Target, a DUF1543 domain-containing protein from Chlamydiota: MDKKLFAVYLGGRAERCNIELHDVVFVIGESLKSTYEHLRKKWFGSLKNLHIDAYIHLQHVDGYEIHLSKDRMLQEDSAKKLYFINLGAYKGTDFMEYHQNVFYVSSSSAEAIKRAKSELCAGMDQVHKDDAILIKKASHSIDYDVDDIFELAQVDEYYISLKMCPDISNSIPVPKYIKLS

Starting binder, a 124-residue nanobody: QVKLEESGGGLVQAGGSLRLSCAASERASRINLMAWFRQAPGAEREFVAVIRWFDGETYYADSVKGRFTISRDNAKVTVYLQMNNLKREDTAVYFCAVQLRLTLGGFIYWKWYWGQGTQVTVSS

Predicted structure:
């Protein structure tokens, strides 16, 4: 039976919230659809209007292939760990916080944080069309900081292990609105 | 638009050496991986070597281990492939490739971009 790891960007509401809330949850199933009951259980708020905004089938990250096993011993020999990182930043006088999300394979959380700050702070000027790109490079870049870092060592009853596979492209998100209510 | 400038190909005798270069018109901070692939006549393109830009970690195809070395110059944003003890079966067009970080709606992912290739021909 071929189990798949999904990262799922959920949107919905909770009691007394004034605006829609979002969270990233991790689930395992044979297909995305087979995970819907788990997604409802993992959501912290109301099931009314709960929905998926995007998902990723996490197979390949940073030149590593992701493997799932109920046997923890298969995991313990890995020098590399899978991290999910949520970055936050403020931009001038904007009434909002900006976020970026990334998955890294690193030897430690300290290395992952250092890499995220180095790569993602510099990456804010990567829009290179027309005058907007030049204006951003001339004025200033947004300085992101790490708001959250999460090691994906275990999801439910499955342990995650990593096998080096550098020639395969990273898994990418699928933006897709799916009602769960 | 990223541009990859490959150089160093040519004709060489079996047992000889060549050094390929590839400069990227891109900031080092956008680069996740740089790699070499090759395609022989009538064959599918195959992986040769890769270097991870953040930490310099390298990986090679079994067919080239011990003979080829991938390396980089961070300041020039350039990757190299040192090819030693070349064999007839190494004859191919060699492609430089870069995996660039992209952002879409606050999510970060990576995509491969390819050079035009440089011919390497190994004669008897």
């Amino acid at each position: 039976m071929d189990k798949k790891l999904f990262a799922v960007y959920l949107g919905g509401r909770a009691e007394r919230c004034n605006i829609e809330l979002h969270d990233v949850v991790f689930v395992i199933g044979e297909s995305l659809k087979s995970t819907y009951e788990h997604l409802r259980k993992k959501w912290f708020g109301s099931l009314k209007n709960l929905h998926i905004d995007a998902y990723i089938h996490l197979q390949h990250v940073d030149g590593y292939e992701i493997h799932l096993s109920k046997d923890r011993m298969l995991q313990e020999d890995s020098a590399k760990k899978l991290y999910f990182i949520n970055l936050g930043a403020y931009k001038g006088t904007d009434f909002m916080e900006y976020h970026q999300n990334v998955f890294y394979v690193s030897s430690s959380s300290a290395e992952a944080i250092k890499r995220a700050k180095s790569e993602l702070c510099a990456g804010m000027d990567q829009v290179h069309k027309d005058d907007a790109i030049l204006i951003k490079k001339a004025s200033h870049s947004i300085d992101y900081d790490v708001d959250d870092i999460f090691e994906l060592a275990q999801v439910d009853e499955y342990y995650i292990s990593l096998k080096m596979c550098p020639d395969i492209s990273n898994s990418i998100p699928v933006p897709k609105y799916i009602k769960l209510s | 638009q990223v541009k990859l400038e490959e150089s160093g190909g040519g004709l060489v005798q079996a047992g000889g050496s060549l050094r390929l270069s590839c400069a990227a018109s891109e900031r080092a901070s956008r680069i996740n991986l740089m790699a070499w692939f090759r395609q022989a006549p009538g064959a599918e393109r195959e992986f040769v070597a890769v270097i991870r830009w953040f930490d310099g970690e390298t990986y090679y195809a079994d067919s080239v281990k011990g003979r080829f070395t991938i390396s980089r110059d961070n300041a020039k944003v350039t990757v190299y492939l040192q090819m030693n003890n070349l064999k007839r079966e190494d004859t191919a067009v060699y492609f430089c490739a870069v995996q660039l970080r992209l952002t879409l709606g606050g999510f970060i992912y990576w995509k491969w971009y390819w050079g035009q290739g440089t011919q390497v021909t190994v004669s008897s």

The site comprised a target strand running from His99 to Val105, a helix bearing Arg115, Glu119 and Leu120, the loop around Asp62, and the stretch from Met164 to Pro175. In the starting design, the binder's CDR3 paired with the backbone of target Asn101, while CDR2 reached the helix and target Pro166. All structures and outcomes described here came from computation, not measurement. Residues are numbered sequentially along each chain, not by an antibody scheme.

## Trial 1: T103S+I108E

In the T103S+I108E variant, the binder's predicted hold on the target was essentially unchanged. In CDR3, Ser103 lost the threonine's hydrogen bond to target Gln126. Glu108 gave up the isoleucine's packing against target Gln100 and Leu120 but kept the backbone bond to Asn101, which needs no particular side chain. The pose shifted, and new contacts elsewhere may have offset the losses. Neither edit was kept.

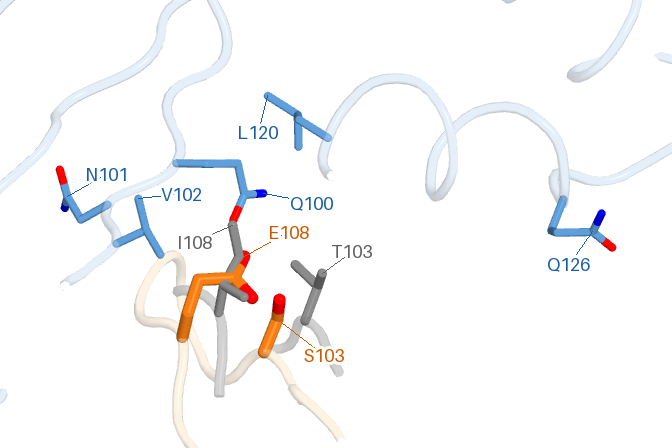
T103S+I108E, with old side chains in gray, new ones in orange, and target residues including Asn101, Leu120 and Gln126 in blue. These views use one predicted model apiece and draw its polar contacts as dashes; some don't hold up in repeat predictions, and the text doesn't count them.

## Trial 2: N32D+R52K

N32D+R52K gave a looser predicted binder than the starting design. Asn32 in CDR1 had hydrogen-bonded to target Arg115, and Arg52 in CDR2 had lain near the like charges of target Lys80 and Arg115. The variant could not be placed reliably, so its contacts offered no explanation, and it was dropped.

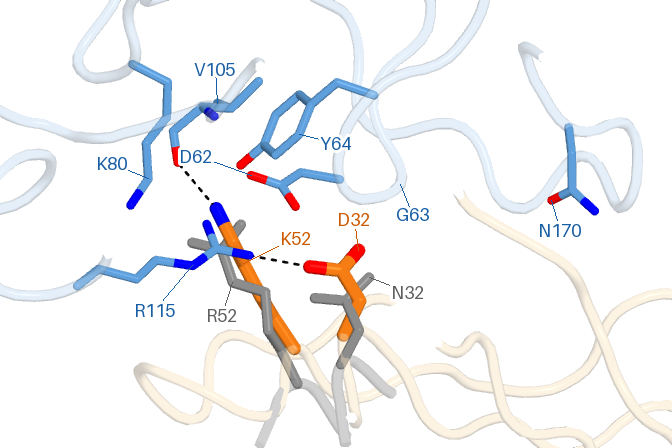
N32D+R52K, with target residues including Asp62, Lys80 and Arg115.

## Trial 3: N32S

The prediction placed N32S above the starting design. The shorter CDR1 side chain hydrogen-bonded to target Asp62 instead of Arg115. Binder Arg52 and Lys111 gained salt bridges to target Asp62 and Asp131, respectively, although binder Arg101 lost its bond to the backbone of target Glu119. A compact hydroxyl may have let the binder settle better beside the acidic loop. This became the best design so far.

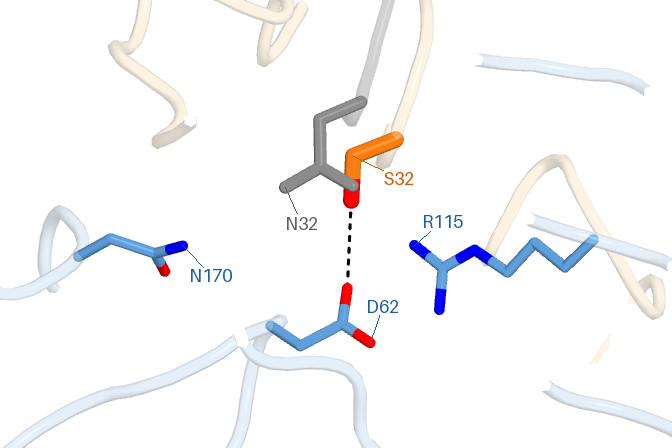
N32S, with target Asp62, Arg115 and Asn170.

## Trial 4: T103W+I108R+Y113K

With T103W+I108R+Y113K, the modelled hold was weaker. In CDR3, Thr103 had bonded to the backbone of target Asp125, Ile108 had rested against target Val102, Leu120 and Met124, and Tyr113 had only grazed target Asp131. A charge in the isoleucine's nonpolar niche was a plausible liability, but with no dependable pose and three simultaneous edits, the cause remained open. All three were discarded.

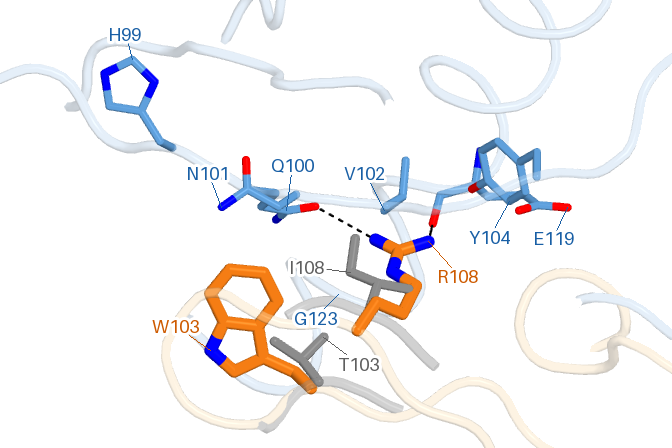
T103W+I108R, with target residues including Gln100, Asn101 and Val102.

## Trial 5: Y59L+R101K

Y59L+R101K yielded a tighter predicted binder than the best design so far. In CDR3, Arg101 had only brushed target Glu119 and Leu120, whereas Lys101 formed a salt bridge with Glu119. In CDR2, Leu59 retained contact with target Met164 but not Pro166. Elsewhere, packing was gained at target Asp62, Ile168 and Pro173, and salt bridges to Asp125 and Asp131 were lost. The new charge pair may have helped, but neither edit was tested alone. Both were carried forward.

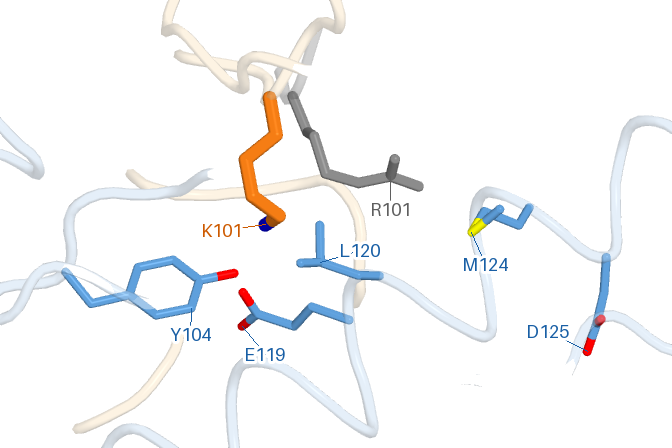
R101K, with target residues including Tyr104, Glu119 and Leu120.

## Trial 6: L104Y+F107Y

The calculation put L104Y+F107Y below the best design so far. CDR3 position 104 moved its contact from target Pro173 to Pro175, while binder Tyr107 met the same target residues as the phenylalanine had: Ile56, Asn101, Phe103 and Pro173. The loss could have reflected either a hydroxyl entering this largely nonpolar patch or the added bulk at 104. The pair was not kept.

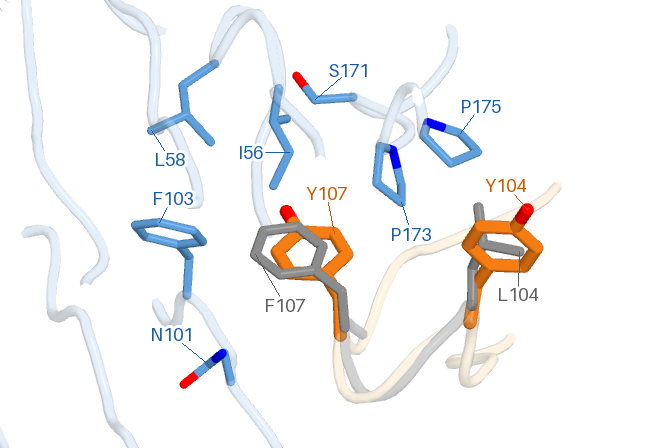
L104Y+F107Y, with target residues including Ile56, Phe103, Pro173 and Pro175.

## Trial 7: L33Y+K101I+W112M

In the L33Y+K101I+W112M variant, the predicted hold was far weaker. Leu33 in CDR1 had lain against target Gly63, and in CDR3, Lys101 had paired with target Glu119 while Trp112 leaned on target Ile168. Isoleucine cannot form that salt bridge, but no reliable pose emerged to show which edit mattered. The variant was set aside.

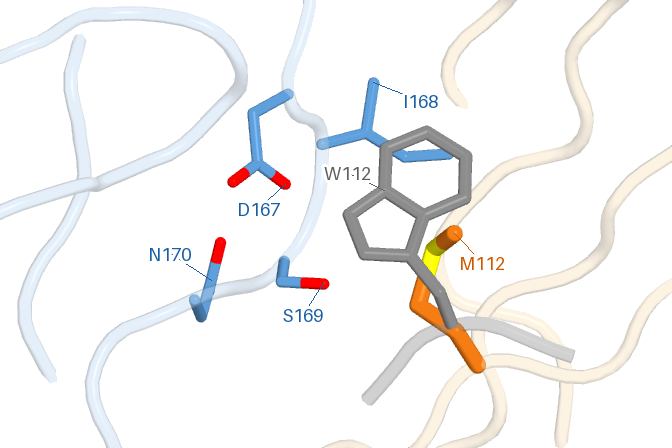
W112M, with target Asp167, Ile168, Ser169 and Asn170.

## Trial 8: W110Y

W110Y produced a far tighter predicted binder than the best design so far. Trp110 in CDR3 had contacted target Asp62 and Tyr104. The tyrosine sat against target Val61 and Asp62 and hydrogen-bonded to the backbone of Phe103, while binder Lys101 gained packing against target Tyr104. A smaller ring tipped with a hydroxyl probably suited this spot because it could pack and also satisfy a backbone polar group. The edit was retained.

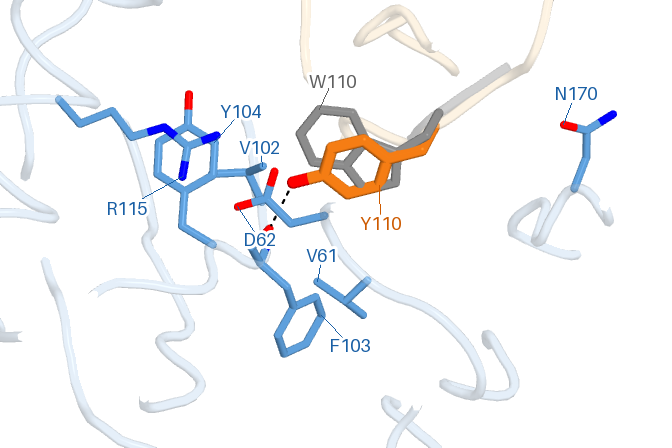
W110Y, with target residues including Val61, Asp62, Phe103 and Tyr104.

## Trial 9: A28S

Modelling placed A28S level with the best design so far. Neither alanine nor serine at this CDR1 position made a lasting contact with the target, consistent with the lack of effect. Ala28 stayed.

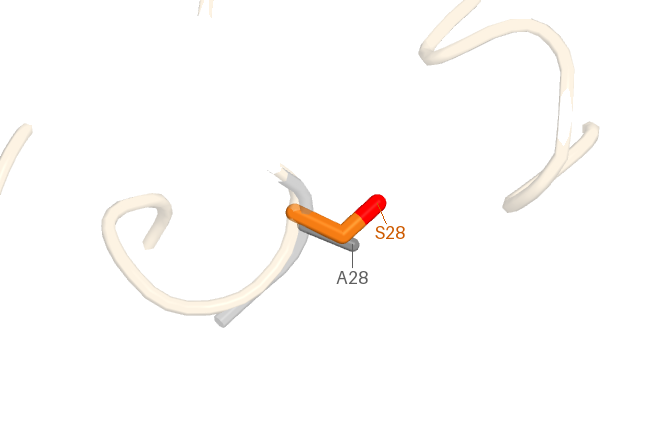
A28S, with no target residue close enough to be drawn.

## Trial 10: F54Y+Q99L

With F54Y+Q99L, the computed hold was about the same. Tyr54 in CDR2 stayed against target Arg115 but lost the contact with Glu111. Leu99 in CDR3 packed against target Asp62, which the glutamine had only skimmed, and binder Phe37 reached target Pro166. These small changes apparently brought no net benefit, and the pair was not adopted.

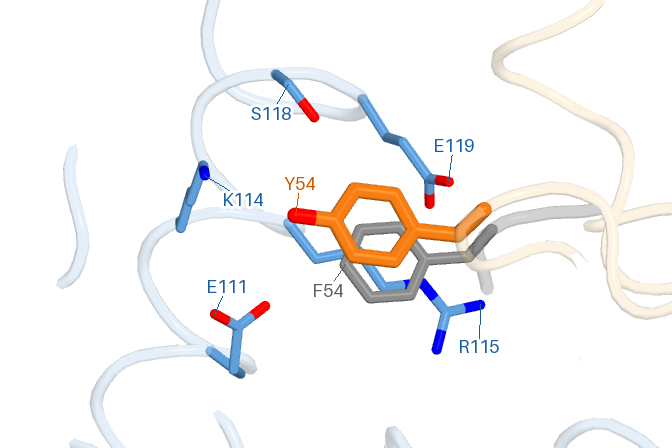
F54Y, with target residues including Glu111, Lys114 and Arg115.

## Trial 11: F54Y

F54Y alone gave a binder predicted to be about as tight as the best design so far. Both rings lay against Glu111 and Arg115 of the target helix, suggesting that this polar surface tolerated the hydroxyl without rewarding it. Binder Phe54 remained.

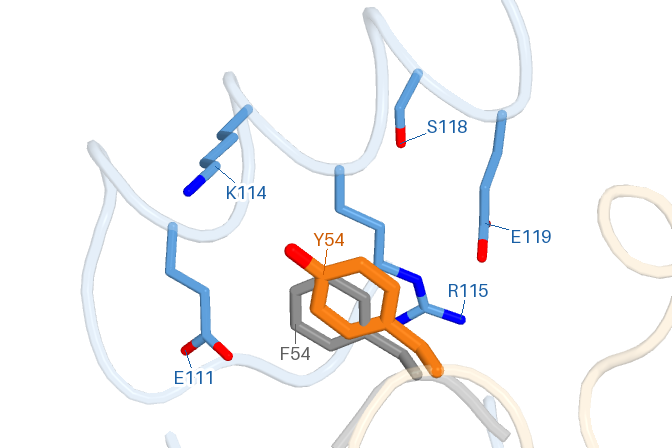
F54Y, with target Glu111, Lys114, Arg115, Ser118 and Glu119.

## Trial 12: T58M+G106Q

The prediction left T58M+G106Q level with the best design so far. CDR2 position 58 hardly reached target Met164 with either side chain. In CDR3, Gln106 preserved the glycine's backbone pairing with target Asn101, added a hydrogen bond to that residue and contacted target His99, while binder Gly105 bonded to target Gln100. The extra contacts did not translate into a gain, and neither edit was kept.

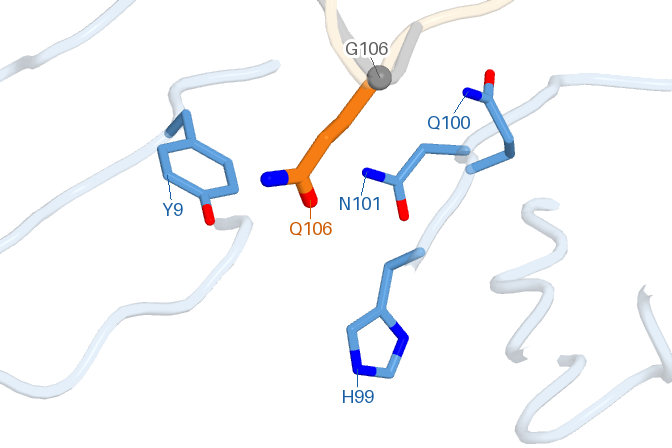
G106Q, with target Tyr9, His99, Gln100 and Asn101.

## Trial 13: T103S

In the T103S variant, the expected hold was essentially unchanged. Thr103 in CDR3 had made only glancing contact with target Gln100 and Asp131, whereas serine hydrogen-bonded to Gln100. That bond may have been worth little more than the bonds to water it replaced. The threonine stayed.

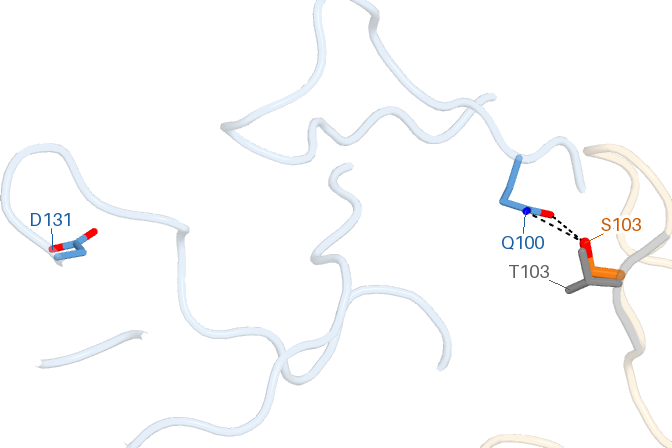
T103S, with target Gln100 and Asp131.

## Trial 14: L59Y+Q99L+L102E

L59Y+Q99L+L102E made a tighter predicted binder than the best design so far. The restored CDR2 Tyr59 hydrogen-bonded to target Tyr64 and kept the leucine's contact with Met164, though not with Pro166. In CDR3, Leu99 again met target Asp62, and Glu102 had no stable partner where leucine had grazed target Asp131. Binder Leu33 shifted onto target Met164, and binder Phe37 onto target Pro166. Since Q99L had brought no gain in trial 10, the tyrosine was a plausible contributor, but no variant isolated it. All three edits were carried forward.

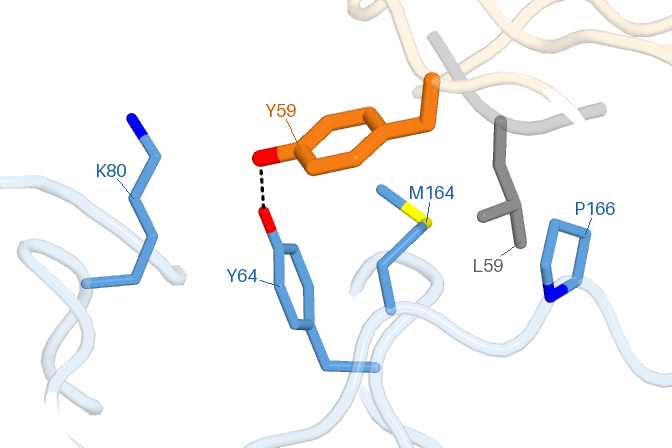
L59Y, with target Tyr64, Lys80, Met164 and Pro166.

## Trial 15: S32N

The calculation placed the reversion S32N far below the best design so far. Both CDR1 side chains hydrogen-bonded to target Asp62, so the local contact did not explain the drop. Elsewhere, binder Ser29, Leu33 and Tyr59 lost their respective contacts with target Glu119, Met164 and Tyr64, although binder Lys101 and Tyr110 gained hydrogen bonds to target Glu119. The larger asparagine may have changed how the binder sat. Ser32 was retained.

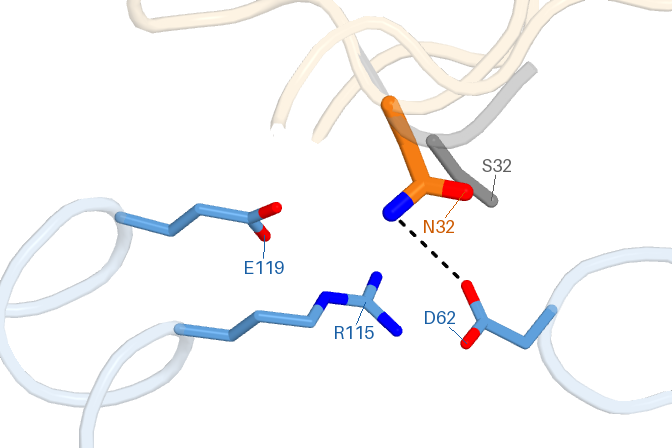
S32N, with target Asp62, Arg115 and Glu119.

## The final design

The best design overall came from trial 14 and differed from the start by N32S+Q99L+R101K+L102E+W110Y. It was predicted to bind far better than the starting design, with a confidently modelled interface.

Final sequence: QVKLEESGGGLVQAGGSLRLSCAASERASRISLMAWFRQAPGAEREFVAVIRWFDGETYYADSVKGRFTISRDNAKVTVYLQMNNLKREDTAVYFCAVLLKETLGGFIYYKWYWGQGTQVTVSS

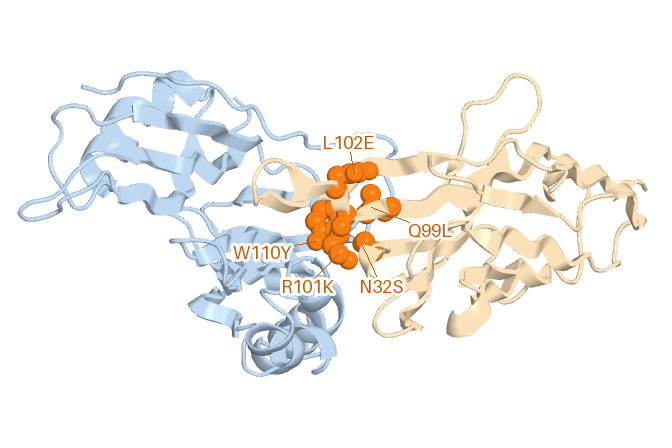
The final complex, with the target in pale blue, the binder in pale orange, and side chains that differ from the start as orange spheres.

## What the target wanted

The predictions favored a CDR3 that paired with the backbone of target Asn101 through binder positions 106 and 108. Nonpolar side chains supported this pairing: binder Phe107 on target Ile56, Phe103 and Pro173, and binder Ile108 on target Val102 and Leu120. A second hydrophobic group, binder Leu33, Phe37, Phe47, Val50, Trp112 and Trp114, covered target Met164, Pro166 and Ile168.

The clearest predicted preferences, each isolated by a single edit, were tyrosine at binder position 110, reaching the backbone of target Phe103, and a small serine at binder position 32, beside target Asp62. Binder Lys101 opposite target Glu119 and binder Tyr59 beside target Tyr64 were favored only within combinations. The edits tried at binder positions 28, 54, 58 and 106, and serine at 103, made little difference even when they added hydrogen bonds.

The predictions argued against asparagine at 32 and tryptophan at 110. Less specifically, they disfavored the pairs N32D+R52K and L104Y+F107Y, and the combinations that put arginine at 108 or replaced Leu33, Lys101 and Trp112 together.